The target is bacterial phosphoribosylaminoimidazole synthetase.

Target sequence: MGNSDETKYSLKVDESYIVYGQHLYRGVLSYLILGNDENLPSWYPAELFEVTDSLLPLEWYYQFYGYENSISAVWGYKELVTIESHHDDLLEREDKAIRIFLKRKKEIDEFSE

Starting minibinder sequence: QNNSDLRGFVVRVLNDPELEALLREYEDAQRAPWDFIAAIKALGLKKDPEAQRTRRALLDVINAVREEIVRVLRARQ

Predicted complex (target, then binder):
């Protein structure tokens, strides 16, 4: 019963989540969020949420890539922005990318507490 | 408590039935690709050409659902 697809969703309505990065993809802003009971984050369109605290973490970086690219801008922790392969490697669940994300997540969580 | 002390970039999932349905469709679309990626990693098949074609096809499904979400959101404007 508790293992139905309906009961295994990562995000719950009205629940709050820390944003670990954001990007513009085809004109839509998306947030990098770690869902409940997950160890791997996903990108979610920003319009599914309301912002309840807008203080950006102190060590976020920013890069604009141009509107001709599918991803035209990225904000977030250093490696998300400054290492060209990291975005794709995280989507591919590469071990090194996951370790980098978890390190930065811990830092951001400690800032947010 | 802990929620009262939470600071930083924080978002809340909107309580809107249409948006919830889109969120669930998006989460459903992600499940099979992530399960597949975990399986090919555990079997040492990440560089196998057929495994990579399947992975790409599943990721295309995720992207199609994300694009549908964008289309629905823009139609509400």

All structures and binding effects described here are predicted by computation, and none has been measured in a laboratory.

What happens with V10->S in the binder's strand and P33->F in its first helix? The candidate is a better predicted binder than the start, and both mutations carry forward. S10 gives up valine's packing against target I18 and D53 but keeps the backbone hydrogen bonds to T52 and D53. F33 reaches target L91, where proline made no steady contact. That hydrophobic contact plausibly helps, though the two effects cannot be separated.

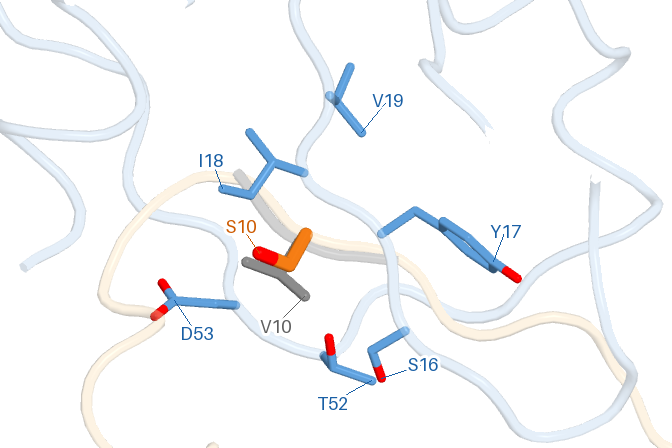
V10->S near target I18, T52 and D53, with the old side chain gray, the new one orange and target residues blue. Dashes in these pictures mark polar contacts in a single prediction; the text counts only contacts that most of the models share.

How does L14->H, just after the strand, fare with L23->M in the first helix? Predicted binding is about the same as for the best design so far, so neither is kept. H14 retains leucine's contacts with target L48, F49 and E50 and adds a hydrogen bond to the F49 backbone. M23 still meets target L11 and L48 but loses Y44. Gain and loss may cancel.

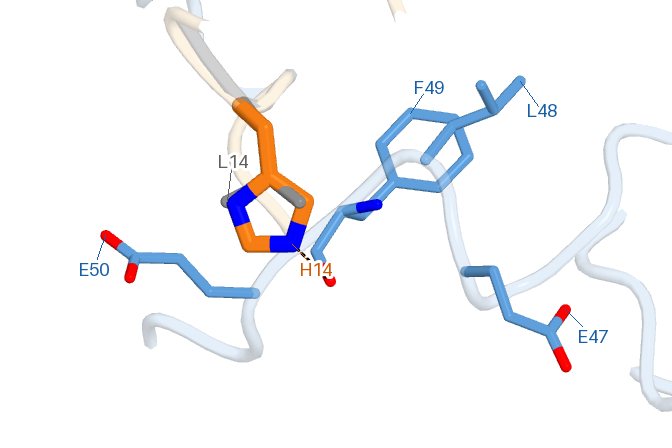
L14->H beside target L48, F49 and E50.

What if the first helix takes Y26->L and E27->Q? The result is a poorer predicted binder and is dropped. Lacking tyrosine's ring and hydroxyl, L26 keeps only target Y44, losing W43 and P45. Q27 bonds to target S10 but does not reproduce glutamate's hydrogen bonds to Y44 and the L11 backbone.

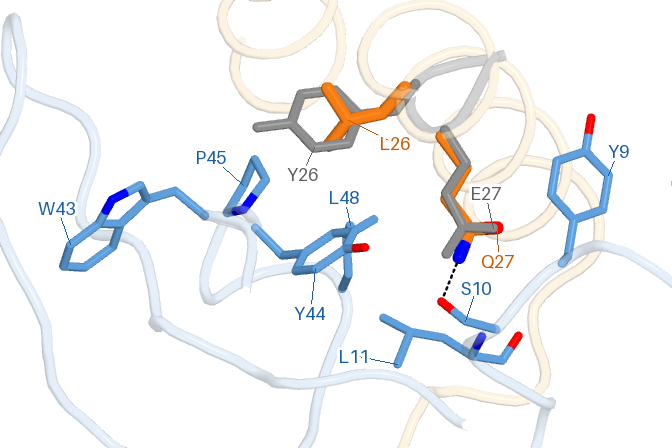
Y26->L and E27->Q among target S10, L11, W43, Y44 and P45.

What follows from R7->S, in the loop before the strand, and I69->A in the second helix? They make a poorer predicted binder and are discarded. S7 loses arginine's packing and backbone hydrogen bond with target S112. Isoleucine rested against target P45 and L48, whereas the short alanine only grazes E47 and L48, probably leaving a hydrophobic patch underfilled.

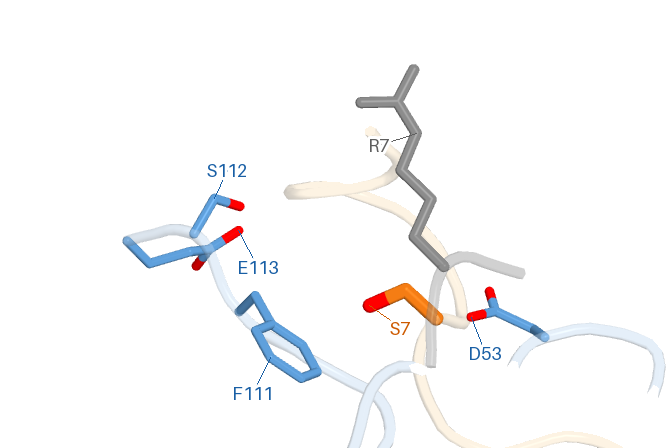
R7->S near target D53, S112 and E113.

How does the strand respond to V11->W and R12->K? This candidate is a poorer predicted binder and is set aside. V11 sat against target V19, Y31, F49 and V51, and R12 formed a salt bridge with target E50. Now the binder shifts, leaving W11 against target V13 and K12 without a steady partner. Tryptophan's bulk may be hard to accommodate, but either mutation could contribute.

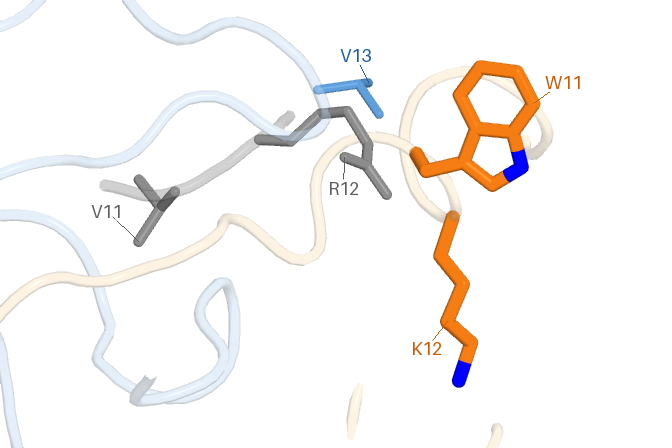
V11->W and R12->K near target V13, with the old binder overlaid on the new pose.

What about returning the strand's valine, S10->V, together with E67->R in the second helix? The pair gives a poorer predicted binder, so S10 and E67 stay. V10 preserves the backbone bonds and adds packing against target D53. R67, however, loses glutamate's salt bridge to target R26, making charge reversal a plausible cause.

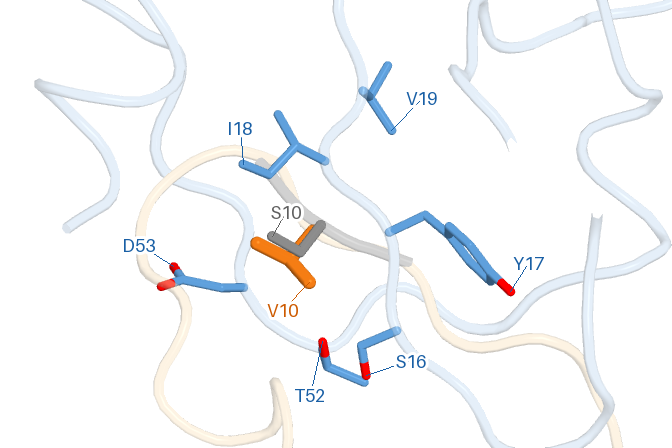
S10->V beside target I18, T52 and D53.

Where do N15->G, in the loop after the strand, and F33->N in the first helix lead? They lead to a poorer predicted binder, which is not retained. Glycine has no side chain to replace asparagine's packing against target V13 and D14 or its hydrogen bond to D14. The small, polar N33 also loses the hydrophobic contact with target L91.

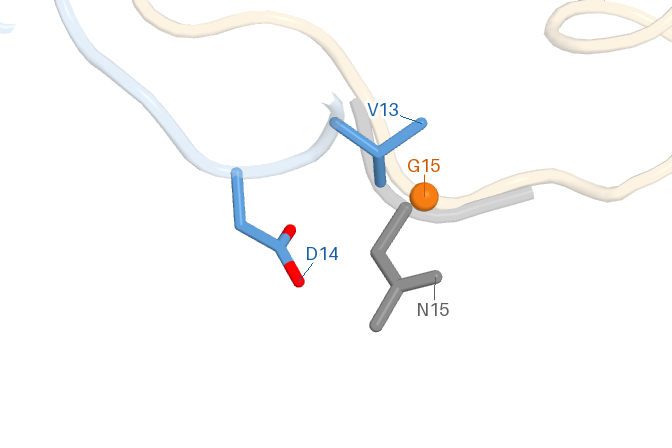
N15->G next to target V13 and D14.

What is the effect of R7->A in the opening loop with I69->E in the second helix? The candidate is a far poorer predicted binder and is rejected. A7 loses the backbone bond to target S112, while E69 keeps target L48 but loses P45. Placing a charge against this nonpolar patch is probably costly.

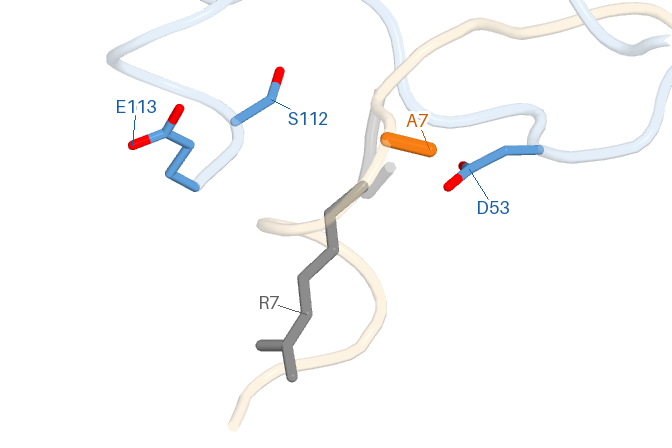
R7->A near target D53, S112 and E113.

How do the strand mutations R12->H and V13->Y compare with the best design so far? They give a comparable predicted binder and are not adopted. H12 trades the salt bridge with target E50 for a hydrogen bond to D14. Y13 keeps most of valine's neighbors, exchanging target Y17 for L48. Both preserve their backbone bonds, which may explain the tolerance.

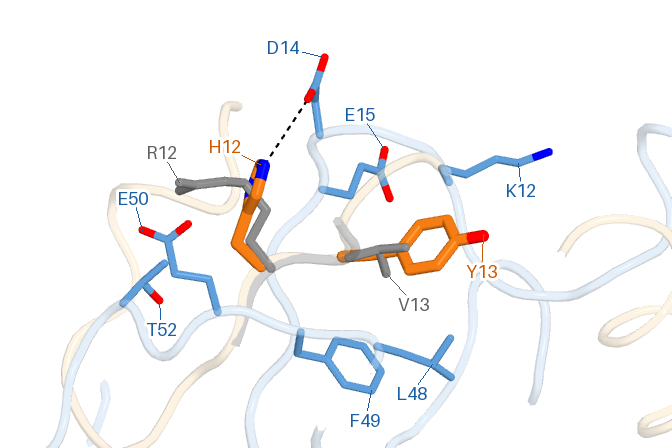
R12->H and V13->Y among target D14, L48, F49 and E50.

What comes of S10->Y in the strand and E27->V in the first helix? A far poorer predicted binder results, and neither mutation stays. Y10 adds packing against target I18, D53 and S112, although binder R7 loses its bond to target S112. Valine's side chain cannot form glutamate's hydrogen bonds to target S10, L11 and Y44. These losses seem to outweigh the added packing.

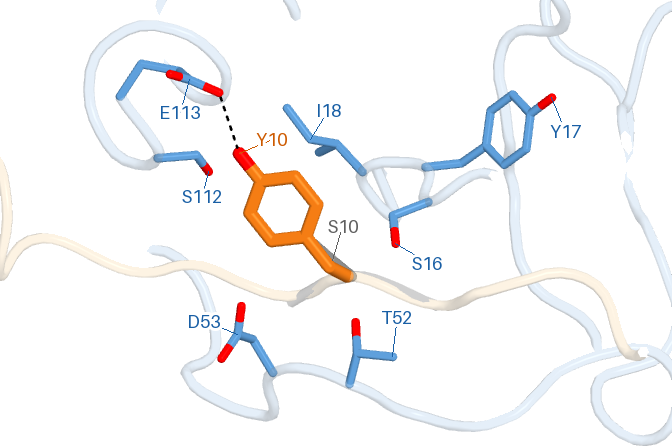
S10->Y beside target I18, D53 and S112.

What changes with S10->K in the strand and I69->M in the second helix? Predicted binding is essentially level, and the best design so far stands. K10 keeps the backbone bonds and lies against target I18 and D53. M69 covers target P45 and L48 as isoleucine did, suggesting that another sizable nonpolar side chain can serve there.

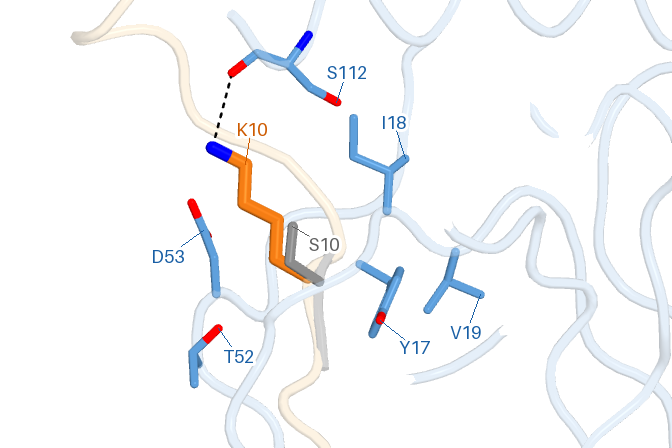
S10->K near target I18, T52 and D53.

How does the binder fare with V13->Q in the strand and R66->V in the second helix? It is a far poorer predicted binder, and both are dropped. Binder V13 nestled among target L11, K12, V13, Y17 and F49, with backbone bonds to D14 and E15. The pose now shifts, and Q13 merely brushes target L48. V66 largely loses arginine's packing against target Y25, V28 and P45. A polar amide may be ill suited to the strand's mostly hydrophobic site.

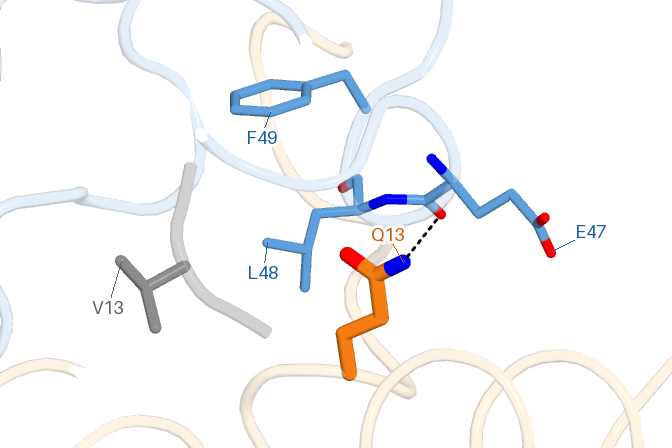
V13->Q near target E47, L48 and F49, with the old binder overlaid on the new pose.

What do N63->D and L73->G, both in the second helix, do? They produce a better predicted binder, which becomes the best design so far. D63 replaces asparagine's hydrogen bond and packing at target Y25 with a salt bridge to R26. G73 gives up most contact with target E47, but binder R74 now meets that glutamate. Improved charge pairing is a reasonable explanation, though neither mutation is tested alone.

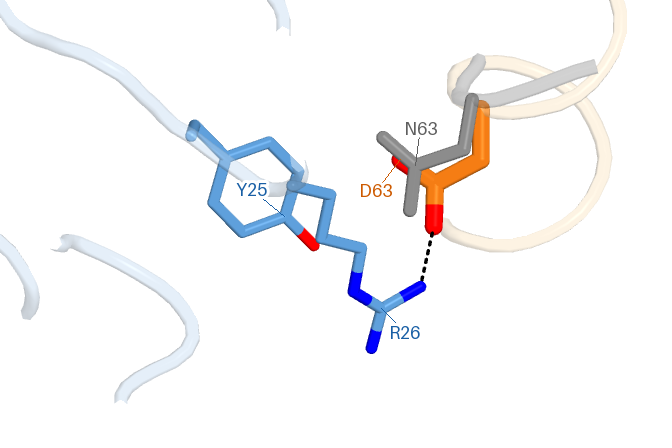
N63->D beside target Y25 and R26.

What if E27->F in the first helix accompanies V70->I in the second? This is a poorer predicted binder and is left behind. F27 finds packing against target K8, S10 and E38, but its ring cannot supply the hydrogen bonds to S10, L11 and Y44. I70 keeps valine's partners, target V28 and E47, so position 27 is the likelier cause.

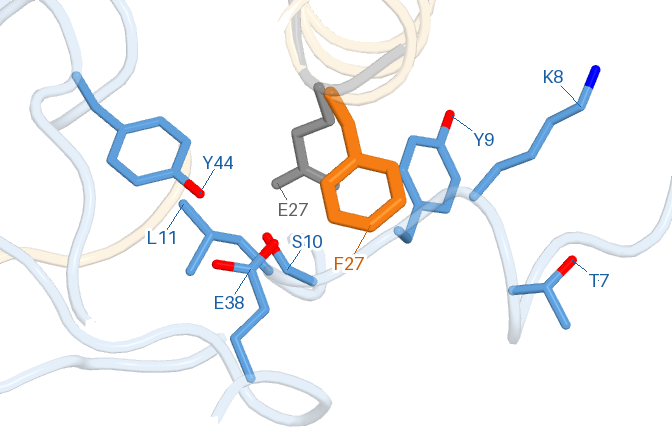
E27->F among target K8, S10, L11, E38 and Y44.

How do R7->P in the opening loop and R66->A in the second helix turn out? The candidate is neither a better nor a poorer predicted binder, and is not kept. P7 loses arginine's current salt bridge to target D53 and its bonds to S112. A66 retains only a glancing contact with target P45. The contacts do not explain why this costs so little, but the result hints that positions 69 and 13 mattered more in the earlier pairs involving these arginines.

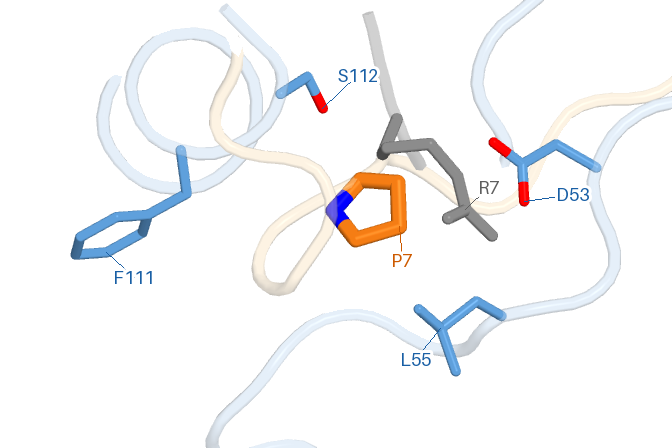
R7->P near target D53, L55 and S112.

What results from V11->W and V13->R in the strand? The candidate is a far poorer predicted binder, so both valines remain. W11 and R13 keep their backbone bonds and most packing partners, while binder F9 loses target Y31 and binder N15 loses target D14. These changes only partly explain so large a drop. Crowding and a charge in nonpolar surroundings may account for the rest.

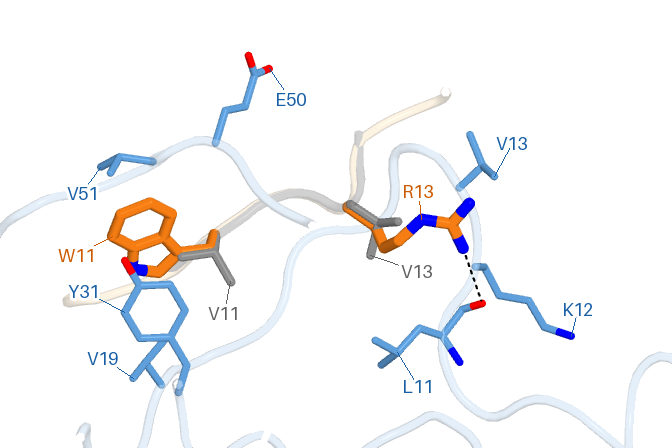
V11->W and V13->R among target L11, V13, V19, Y31 and V51.

What about K46->R, in the loop between the helices, and L59->Y in the second helix? They yield a similar predicted binder and are not carried forward. R46 keeps the positive charge and the salt bridge to target E94. Y59 reaches target L91 more fully than leucine did, but binder K41 loses its salt bridge to target E94, perhaps offsetting the gain.

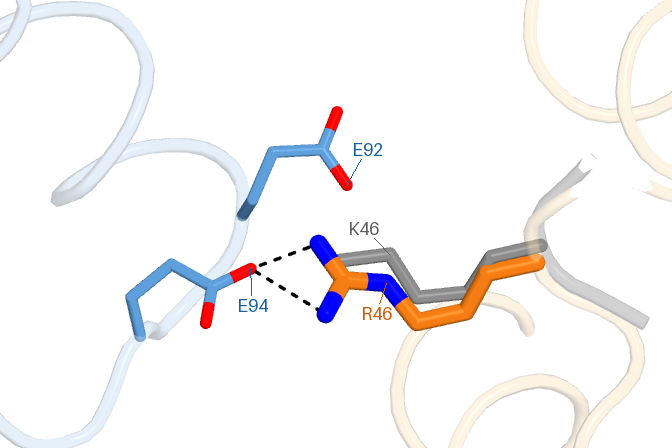
K46->R beside target E92 and E94.

How does the first helix take E27->T and F33->W? The outcome is a poorer predicted binder, and both are discarded. Threonine is polar but apparently too short to make glutamate's hydrogen bonds with target S10, L11 and Y44. Despite its larger ring, W33 only skims target L91 and E92, losing phenylalanine's steady contact with L91.

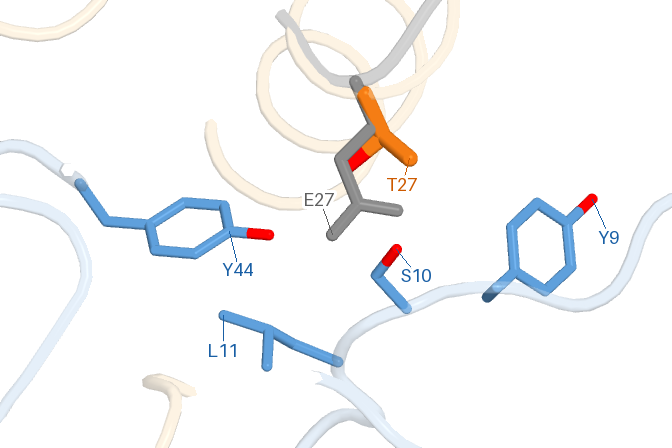
E27->T near target Y9, S10, L11 and Y44.

What happens with F9->S, just before the strand, and Y26->H in the first helix? The candidate is a poorer predicted binder and is not adopted. S9 holds its backbone bonds to target V19 and L55 but loses the ring's packing against Y31, V51, L56 and W60. H26 still lies against target Y44 and P45, but without tyrosine's packing and hydrogen bond at W43.

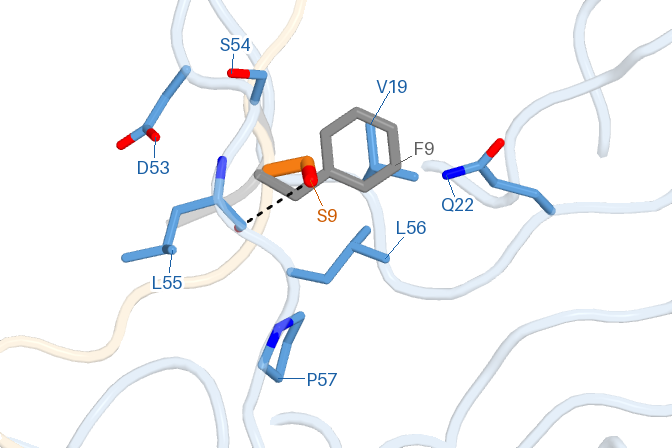
F9->S among target V19, L55 and L56.

The best design overall carries V10->S, P33->F, N63->D and L73->G, and is a far better predicted binder than the start.

Final sequence: QNNSDLRGFSVRVLNDPELEALLREYEDAQRAFWDFIAAIKALGLKKDPEAQRTRRALLDVIDAVREEIVRVGRARQ

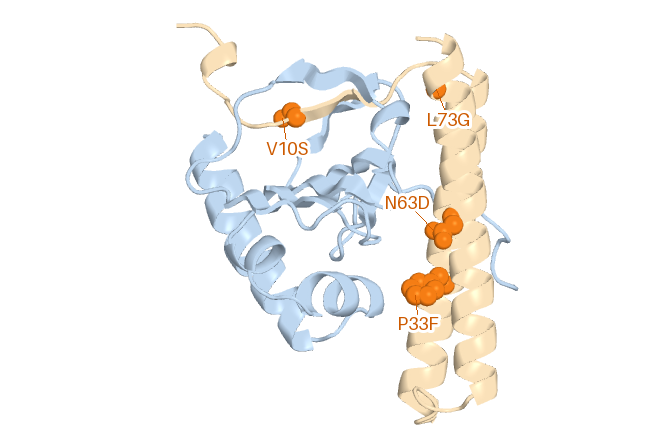
The whole final complex, with the target pale blue, the binder pale orange and side chains that differ from the start as orange spheres.

Against this target, the predictions favor a binder strand that pairs its backbone with the target's on both sides, supported by an aromatic F9, a compact V11 and a hydrophobic residue at 13, where tyrosine also appears tolerated. Position 10 keeps its backbone bonds with every side chain tried. In the first helix they favor Y26 for target W43, E27 for hydrogen bonds to target S10, L11 and Y44, and F33 against target L91. In the second they favor a sizable nonpolar residue at 69 for target P45 and L48, acids at 63 and 67 near target R26, and R74 paired with target E47.

Predicted binding falls in candidates with tryptophan at binder position 11, glutamine or arginine at 13, alanine or glutamate at 69, or any tested replacement of F9, Y26, E27 or F33. These are the changes to avoid, bearing in mind that each preference is inferred from mutations made in pairs.